User: The target is a helix-turn-helix domain protein from Roseburia: MIINNIRRVIRSKGLKQCVVAEKAGFTPNAFSSMLNERKAIMAEYIPDIALALGVSVNELYKKGDD

The starting binder is an antibody Fv: VH: QVQLVQSGAEVKKPGASVKVSCKASGYTFTDTVIHWVRQAPGQGLEWMGYIINSEGSAKYAQNFQDRVTMTRDTSISTAYMELSRLRSDDTAVYYCARPLNPDRIANMKYWGQGTTVTVSS VL: DIVMSQSPSSLSASVGDRVTITCKSSQSLTRLNPNKNSLAWYQQKPGKSPKLLIYWGSKLVSGVPDRFSGSGSGTDFTLTISSLQPEDFATYYCQQDRDGFTFGQGTKLEIK

Here is the predicted structure of the unmutated complex.
Amino acid sequence: MIINNIRRVIRSKGLKQCVVAEKAGFTPNAFSSMLNERKAIMAEYIPDIALALGVSVNELYKKGDD
Amino acid sequence: QVQLVQSGAEVKKPGASVKVSCKASGYTFTDTVIHWVRQAPGQGLEWMGYIINSEGSAKYAQNFQDRVTMTRDTSISTAYMELSRLRSDDTAVYYCARPLNPDRIANMKYWGQGTTVTVSS
Amino acid sequence: DIVMSQSPSSLSASVGDRVTITCKSSQSLTRLNPNKNSLAWYQQKPGKSPKLLIYWGSKLVSGVPDRFSGSGSGTDFTLTISSLQPEDFATYYCQQDRDGFTFGQGTKLEIK
């Protein structure tokens, strides 16, 4: 759910995943692992990811979030 | 136990290049980054850049962009920093460092012992 | 570029004193999570590598004595040593990690 929203924002804004990772303060490997569900996305990471994507936290939880 | 062991002291003439190594152990080298930081005699710490060990790509501080190259050899868990066109004010101790959390880039917890580079005529 | 300024540049103190070192940044280091400022404090003794003391502005690294504390937010940050010990005489650096990894110029803490 949240992972799909992150991927959608990356795609729609034409961002590079490795650049987003670094802006959010993660190594590219760690971020890739999160997006491929090999590593958990902790709730405390969400503000950093939202900031790196240039969106609000609410954007990452929209539609289909419970 | 995370360890970073650096190559020995170097003496260089102006205009030359220096390549300092940083061998890592105690963790999976490709999980994180290695930072490079230098300190001129009697001066503060100056960040030079970091290399992403898995990808081999680097981010450099603006002041070093045109003279520094950071590389690594994943087969021997070793990061390298090369500084070209050396000047006397490049005389410094050069450190490598690794983040506290390997998933993060910031907060340099583990440091090499430092490599003294002296640039003199 | 984020400029980091420390004060004082040097400080003389006695064992047992309470010591305060300040660090100012040219831009806010507060993130969306106000408990995780993009600021760290390092200690360095002569001839030794730096030692990370505090990260996120106030989080103490495991193994660092609790006489060290960090506080502040926005652009103003403070490192406090509540009761100075002989081993605390060193140079202290703040570092921002919001944009790049800029160190302050350092504060040298000396025996009075």
């Amino acid at each position: 759910m949240i992972i799909n929203n992150i991927r959608r924002v990356i795609r729609s804004k034409g961002l590079k995943q490795c650049v987003v990772a670094e802006k959010a303060g993660f190594t590219p490997n760690a971020f890739s692992s999160m997006l491929n569900e090999r590593k958990a996305i902790m709730a405390e990471y969400i503000p950093d990811i939202a900031l790196a994507l240039g969106v609000s936290v609410n954007e990452l939880y929209k539609k289909g979030d419970d | 136990q995370v360890q970073l062991v650096q190559s020995g002291a170097e003496v260089k003439k102006p205009g030359a290049s220096v390549k300092v190594s940083c061998k890592a152990s105690g963790y999976t080298f490709t999980d994180t980054v290695i930072h490079w930081v230098r300190q001129a005699p009697g001066q503060g710490l100056e960040w030079m850049g970091y290399i992403i060990n898995s990808e081999g790509s680097a981010k450099y501080a603006q002041n070093f962009q045109d003279r520094v190259t950071m590389t690594r050899d994943t087969s021997i868990s070793t990061a390298y920093m090369e500084l070209s066109r050396l000047r006397s004010d490049d005389t410094a101790v050069y450190y490598c460092a690794r983040p506290l959390n390997p998933d993060r880039i910031a907060n340099m917890k583990y440091w090499g012992q430092g490599t003294t580079v002296t640039v003199s005529s | 570029d984020i400029v980091m300024s420390q004060s004082p540049s040097s400080l003389s103190a006695s064992v047992g004193d309470r010591v305060t070192i300040t660090c100012k940044s040219s831009q806010s280091l507060t993130r969306l999570n106000p408990n995780k400022n993009s600021l760290a404090w390092y200690q360095q003794k002569p001839g030794k590598s730096p030692k990370l003391l505090i990260y996120w502005g106030s989080k103490l690294v495991s193994g660092v004595p609790d006489r060290f504390s960090g506080s502040g937010s926005g652009t103003d940050f403070t490192l406090t040593i509540s009761s100075l010990q002989p081993e605390d005489f060193a140079t202290y650096y703040c570092q921002q990690d919001r944009d790049g990894f800029t160190f302050g110029q350092g504060t040298k803490l000396e025996i009075k």

Where do they meet?

Expert: Numbering is sequential along each chain, and residues without a VH or VL label belong to the target. VH CDR-H3 lies along the target's Gly25–Phe26–Thr27 loop and reaches Lys39 and Asp48. VH CDR-H2 rests on Pro28, while VL CDR-L1 faces the helical residues Glu44, Pro47 and Asp48. All structures and binding effects here come from computation, not measurement.

Each variant is made from and compared with the reference, the best design so far. Its mutations carry forward only if it becomes the new reference.

User: What does VH p.Pro102His + p.Ile105Asn do? In CDR-H3, VH Pro102 grazes Thr27, while VH Ile105 lies against Glu22, Gly25 and Phe26 and shares a backbone hydrogen bond with Gly25.

Expert: It is predicted to impair binding severely. No reliable pose emerges, so the new contacts are unknown. Losing a rigid proline, a hydrophobic side chain or both may unsettle the loop.

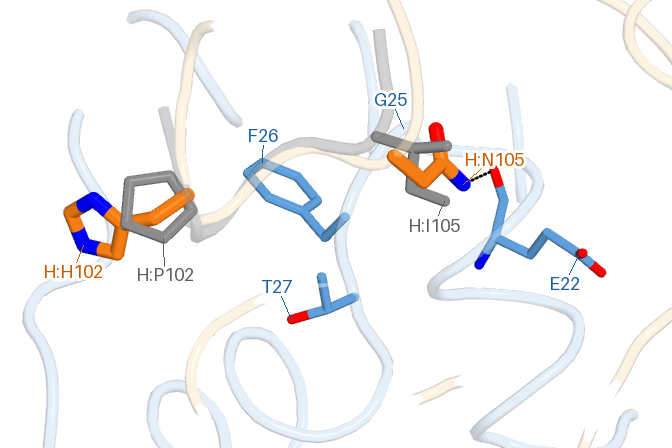
VH p.Pro102His + p.Ile105Asn, with old side chains gray, new ones orange, and target Glu22, Gly25, Phe26 and Thr27 blue. Only one of the repeated predictions is pictured each time, with dashes for its possible hydrogen bonds; the text follows the consensus of the predictions, so the two can differ.

User: And VH p.Arg104Pro + VL p.Arg31Lys? Both arginines form salt bridges with Asp48, and VH Arg104 also contacts Phe26 and hydrogen-bonds to the Ala24 backbone.

Expert: This comes out far behind in the prediction, with no trustworthy pose. Proline cannot form a salt bridge and restricts the backbone, making it the likelier cause, though the lysine may contribute.

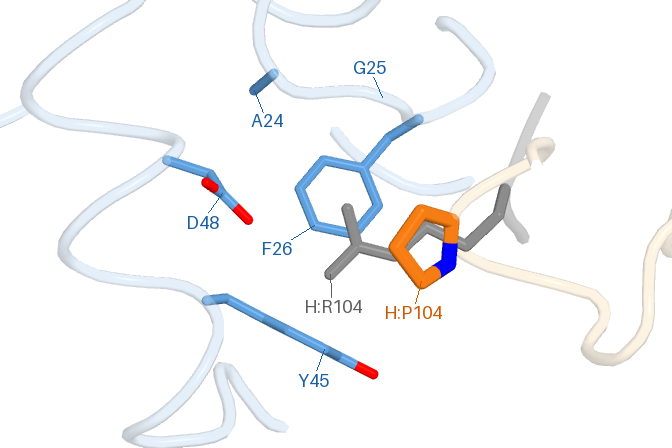
VH p.Arg104Pro beside target Ala24, Phe26 and Asp48.

User: What about VH p.Asp103Ser + p.Arg104Lys? Besides that arginine, it changes VH Asp103, which pairs backbones with Thr27, touches Ala30 and forms a salt bridge with Lys39.

Expert: The pair is expected to reduce affinity. VH Ser103 keeps the backbone bond and hydrogen-bonds to Lys39, while VH Lys104 retains only Phe26. Both salt bridges disappear, which probably matters: preserving a positive charge does not guarantee preserving its partner.

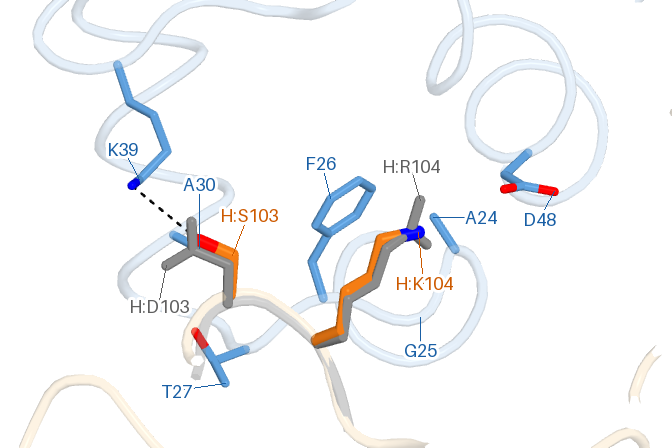
VH p.Asp103Ser + p.Arg104Lys with target Phe26, Thr27, Lys39 and Asp48.

User: How does VH p.Ile52Met + p.Arg104Tyr fare? VH Ile52, in CDR-H2, rests on Pro28, and the arginine bridges to Asp48.

Expert: It is predicted to diminish binding. VH Met52 still meets Pro28, VH Tyr104 lies against Gly25, Phe26 and Tyr45, and VL Lys36 gains a salt bridge with Asp48. These contacts apparently cannot replace the arginine's polar bonds, although methionine may carry its own cost.

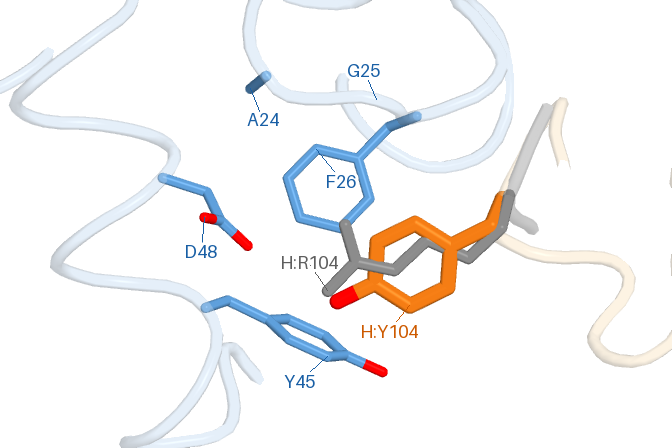
VH p.Arg104Tyr among target Gly25, Phe26, Tyr45 and Asp48.

User: And VH p.Glu55Tyr + VL p.Asp99Ser? VH Glu55 contacts Pro28, while VL Asp99 in CDR-L3 has no lasting target contact.

Expert: Predicted binding is about unchanged. VH Tyr55 also sits on Pro28 and VL Ser99 stays unengaged, so the interface seems to gain little.

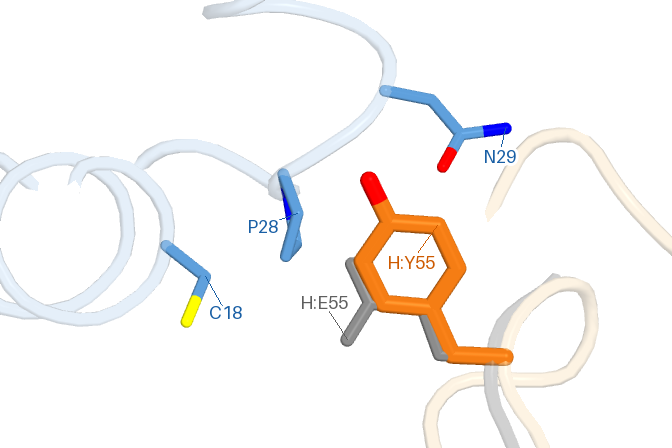
VH p.Glu55Tyr near target Cys18, Pro28 and Asn29.

User: What of VL p.Leu32Gly + p.Asn33Gln in CDR-L1? VL Leu32 leans on Pro47, and VL Asn33 makes no consistent contact.

Expert: This is predicted to improve binding and becomes the reference. VL Gln33 takes over Pro47, VL Gly32 brushes Leu51, and VL Lys36 gains a salt bridge with Asp48. A flexible glycine beside a longer side chain may let the loop settle better against the helix.

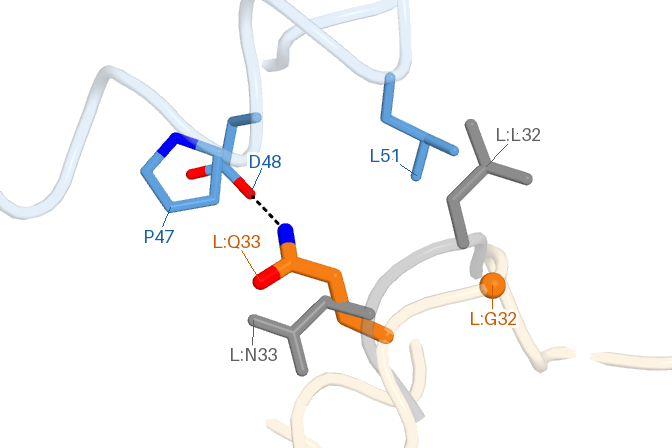
VL p.Leu32Gly + p.Asn33Gln near target Pro47, Asp48 and Leu51, with the old binder overlaid on the new pose.

User: What happens with VL p.Gln33Tyr + p.Lys36Tyr? The glutamine touches Pro47, and the lysine bonds to Asp48 and the Glu44 backbone.

Expert: The prediction puts it behind. VL Tyr33 contacts Glu44 and Pro47, and VL Tyr36 touches and hydrogen-bonds to Asp48. Two bulky, neutral rings may fit this acidic surface less well.

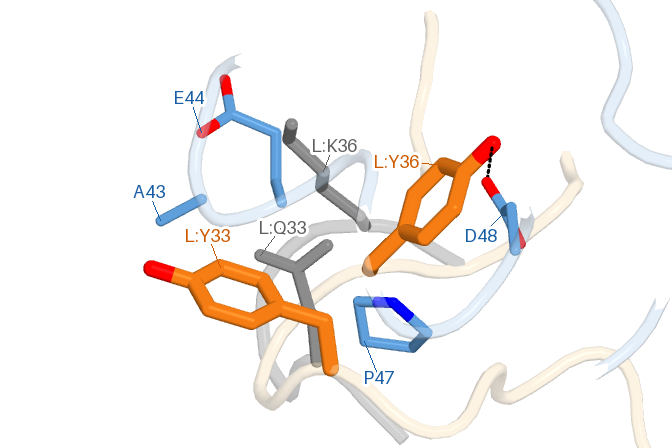
VL p.Gln33Tyr + p.Lys36Tyr near target Glu44, Pro47 and Asp48, with the old binder overlaid on the new pose.

User: And VH p.Asn101Val + p.Ile105Met? In this reference, VH Asn101 hydrogen-bonds to Tyr45, and VH Ile105 sits against Phe26 and Thr27.

Expert: Together they are expected to reduce affinity sharply. VH Val101 loses Tyr45, and VH Arg104 loses its Asp48 salt bridge. VH Met105 does contact Gly25 through Thr27, with a backbone bond to Gly25, and VL Gly32 and VL Gln33 gain hydrogen bonds. A shift in CDR-H3 plausibly costs more than those additions return.

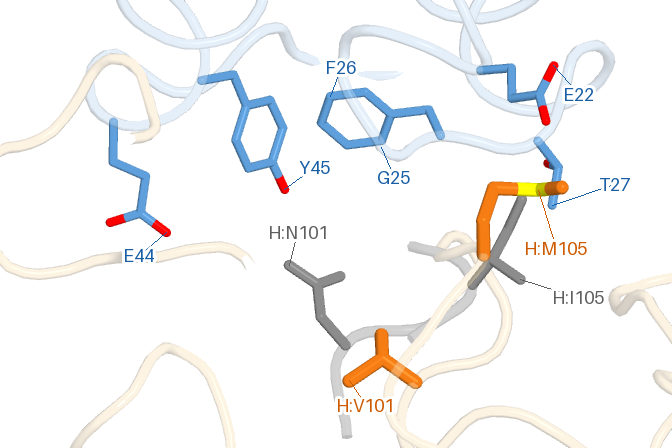
VH p.Asn101Val + p.Ile105Met with target Gly25, Phe26, Thr27 and Tyr45.

User: How about VH p.Arg104Ser + p.Ile105Tyr? The arginine now touches Tyr45 as well as Ala24, Phe26 and Asp48, and the isoleucine meets Phe26 and Thr27.

Expert: This is predicted to diminish binding greatly, and no dependable pose results. Serine is probably too short to replace arginine, and tyrosine may crowd the target loop.

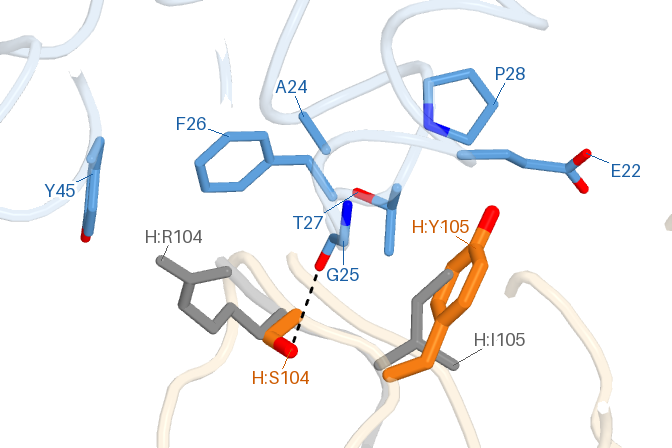
VH p.Arg104Ser + p.Ile105Tyr beside target Ala24, Phe26, Thr27 and Tyr45.

User: And VH p.Glu55Thr + VL p.Lys36Ile? The glutamate only skims Pro28 here, while the lysine bonds to Glu44 and Asp48.

Expert: The variant comes out roughly level in the prediction, and the reference stays. Neither new residue keeps a stable target contact, so the contacts do not explain the tie. Perhaps the lysine's bonds barely repay the cost of shedding water.

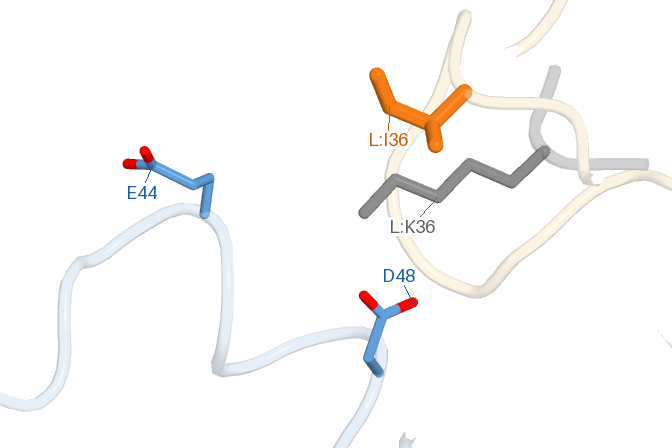
VL p.Lys36Ile opposite target Glu44 and Asp48.

User: What does VH p.Ser54Ile do alone? This CDR-H2 serine lightly touches Asn29.

Expert: It is predicted to impair binding, even though VH Ile54 makes fuller contact with Asn29. A likely reason is that it covers a polar amide without offering a hydrogen bond.

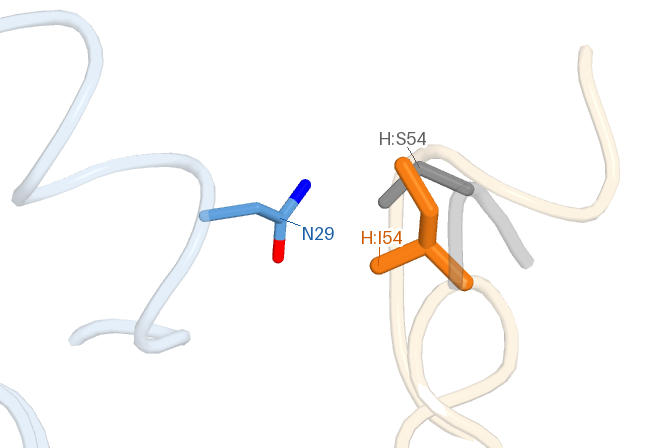
VH p.Ser54Ile next to target Asn29.

User: And VH p.Ser54Thr + p.Asp103Gly? The serine grazes Asn29. The aspartate now bonds to Thr27, Lys39 and Tyr45 and touches Ala30 and Met34.

Expert: That is expected to reduce affinity. VH Thr54 contacts and hydrogen-bonds to Asn29, but VH Gly103 keeps only the Thr27 backbone bond. Losing the aspartate's network probably dominates, though a branched residue at VH 54 may also be unwelcome.

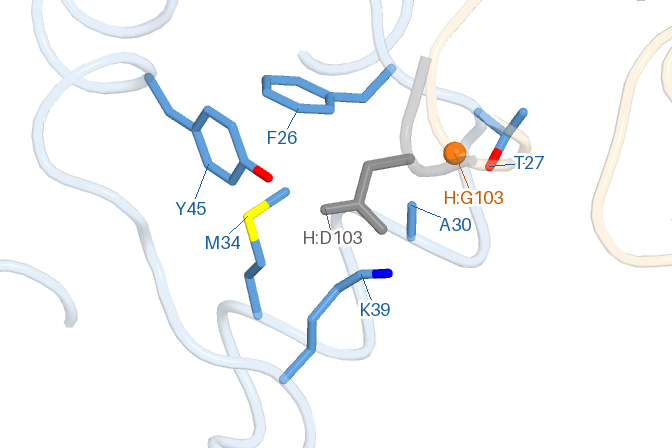
VH p.Asp103Gly with target Thr27, Ala30, Met34, Lys39 and Tyr45.

User: What about VH p.Arg104Glu + p.Ile105Val? Both old residues contact Phe26, and the arginine pairs with Asp48.

Expert: In the prediction it falls far behind. VH Glu104 merely skims Gly25 through Thr27. VH Val105 touches Gly25 and Thr27, bonding to the Gly25 backbone, and VL Arg31 gains a bond to the Ala24 backbone. The reversed charge is probably repelled by Asp48, and valine's lack of Phe26 contact may add to the loss.

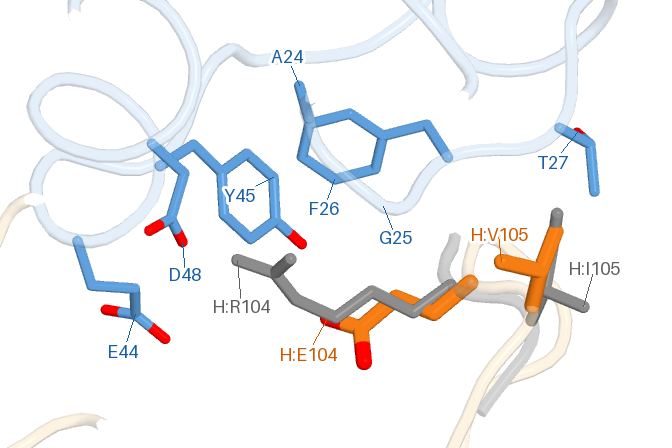
VH p.Arg104Glu + p.Ile105Val near target Gly25, Phe26, Thr27 and Asp48.

User: And VH p.Ile52Asn + VL p.Lys36Tyr? The isoleucine covers Pro28, and the lysine engages Glu44 and Asp48.

Expert: The combination is predicted to diminish binding. VH Asn52 only brushes Thr27, Pro28 and Asn29, while VL Tyr36 again hydrogen-bonds to Asp48. Since the lysine seemed dispensable earlier, lost hydrophobic contact with Pro28 or tyrosine's bulk is the likelier cause.

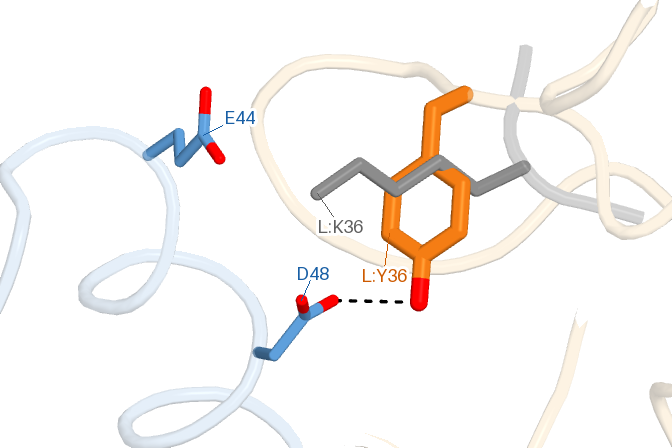
VL p.Lys36Tyr facing target Glu44 and Asp48.

User: How does VH p.Asp103Ser + p.Arg104Leu compare? The old residues form salt bridges with Lys39 and Asp48, respectively.

Expert: It comes out behind in the prediction. VH Ser103 hydrogen-bonds to Lys39 and the Thr27 backbone, and VH Leu104 rests on Phe26. Neutral contacts seem a poor substitute for the two charge pairs.

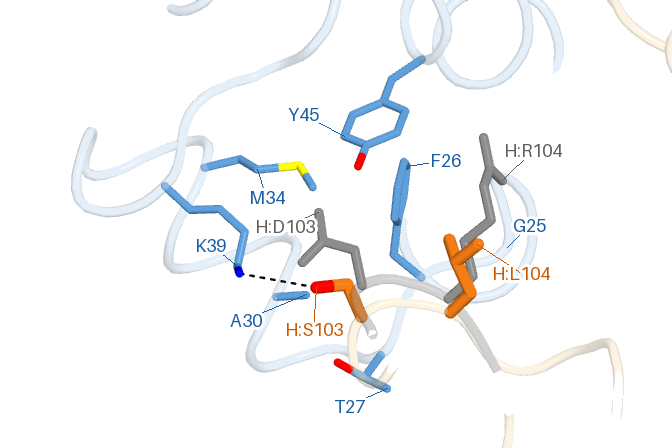
VH p.Asp103Ser + p.Arg104Leu with target Phe26, Thr27 and Lys39.

User: And VH p.Glu55Arg + VL p.Pro34Ser? The glutamate skims Pro28, and the CDR-L1 proline has no persistent contact.

Expert: This is expected to enhance affinity and becomes the reference. VH Arg55 lies against Pro28, VL Ser34 meets Pro47, and VL Gln33 now touches Val57 and hydrogen-bonds to its backbone. Arginine's reach and a freer CDR-L1 could both help, but their shares cannot be separated.

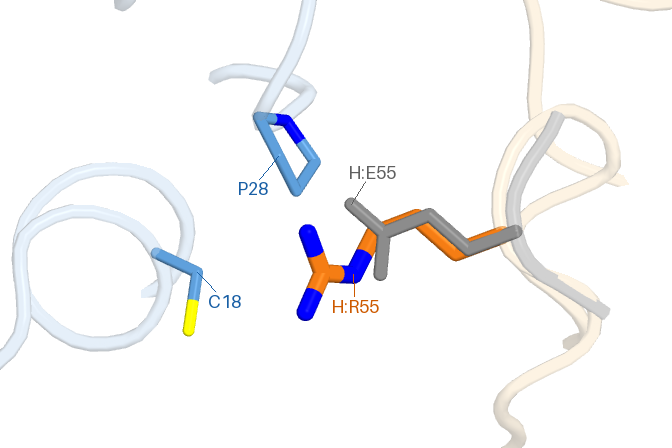
VH p.Glu55Arg near target Cys18 and Pro28, with the old binder overlaid on the new pose.

User: What about VL p.Thr30Gly? This CDR-L1 threonine has no regular contact with the target.

Expert: It is predicted to boost binding and becomes the reference. VL Gly30 has no regular contact either, so contacts do not explain the gain. Glycine may help the loop adopt its bound shape.

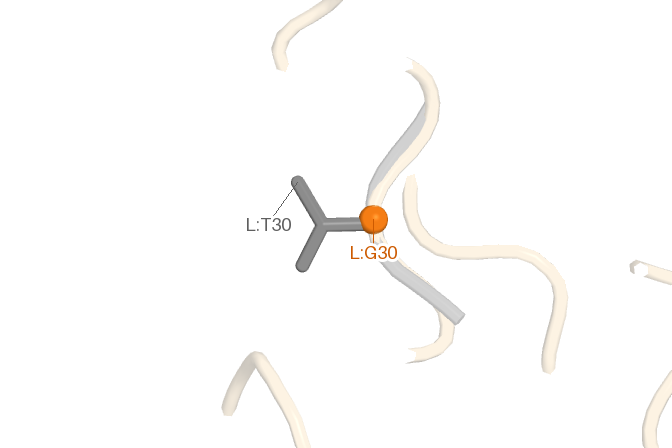
VL p.Thr30Gly, with no target residue close enough to draw.

User: Which design is best overall?

Expert: The design carrying VH p.Glu55Arg and VL p.Thr30Gly + p.Leu32Gly + p.Asn33Gln + p.Pro34Ser comes out far ahead of the start in the prediction, with a confidently modelled interface.

Its sequence is: VH: QVQLVQSGAEVKKPGASVKVSCKASGYTFTDTVIHWVRQAPGQGLEWMGYIINSRGSAKYAQNFQDRVTMTRDTSISTAYMELSRLRSDDTAVYYCARPLNPDRIANMKYWGQGTTVTVSS VL: DIVMSQSPSSLSASVGDRVTITCKSSQSLGRGQSNKNSLAWYQQKPGKSPKLLIYWGSKLVSGVPDRFSGSGSGTDFTLTISSLQPEDFATYYCQQDRDGFTFGQGTKLEIK

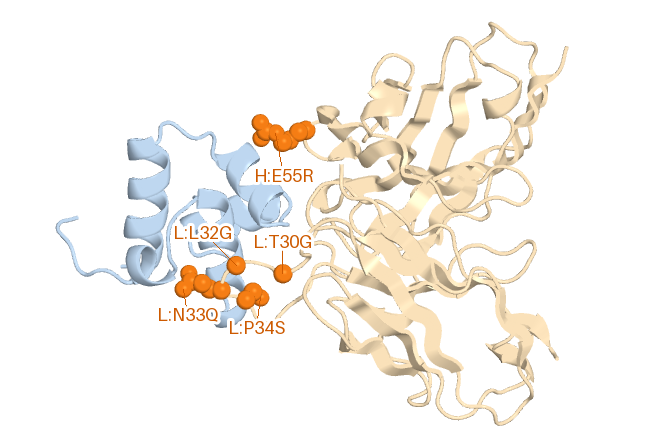
The final complex, with the target pale blue, the binder pale orange and side chains that differ from the start as orange spheres.

User: What does this target want from a binder?

Expert: The predictions favor a CDR-H3 with an acid at VH 103 for Lys39, arginine at VH 104 for Phe26 and Asp48, and hydrophobic isoleucine at VH 105, with backbone bonds to Gly25 and Thr27. Every variant altering these positions falls behind, though none changes just one residue.

Around Pro28 they favor hydrophobic VH Ile52 and long VH Arg55, which also reaches Cys18 in the final model, where VH Tyr50 hydrogen-bonds to Glu22. In CDR-L1 they favor small residues at VL 30, 32 and 34, with VL Gln33 reaching Val57. VL Arg31 pairs with Asp48 and VL Lys36 with both Glu44 and Asp48, although the lysine appears replaceable by isoleucine.

The predictions argue against isoleucine at VH 54 and, on the evidence of paired mutations, against a polar residue at VH 52, tyrosines at VL 33 and 36, and removing or reversing the charges at VH 103 and 104.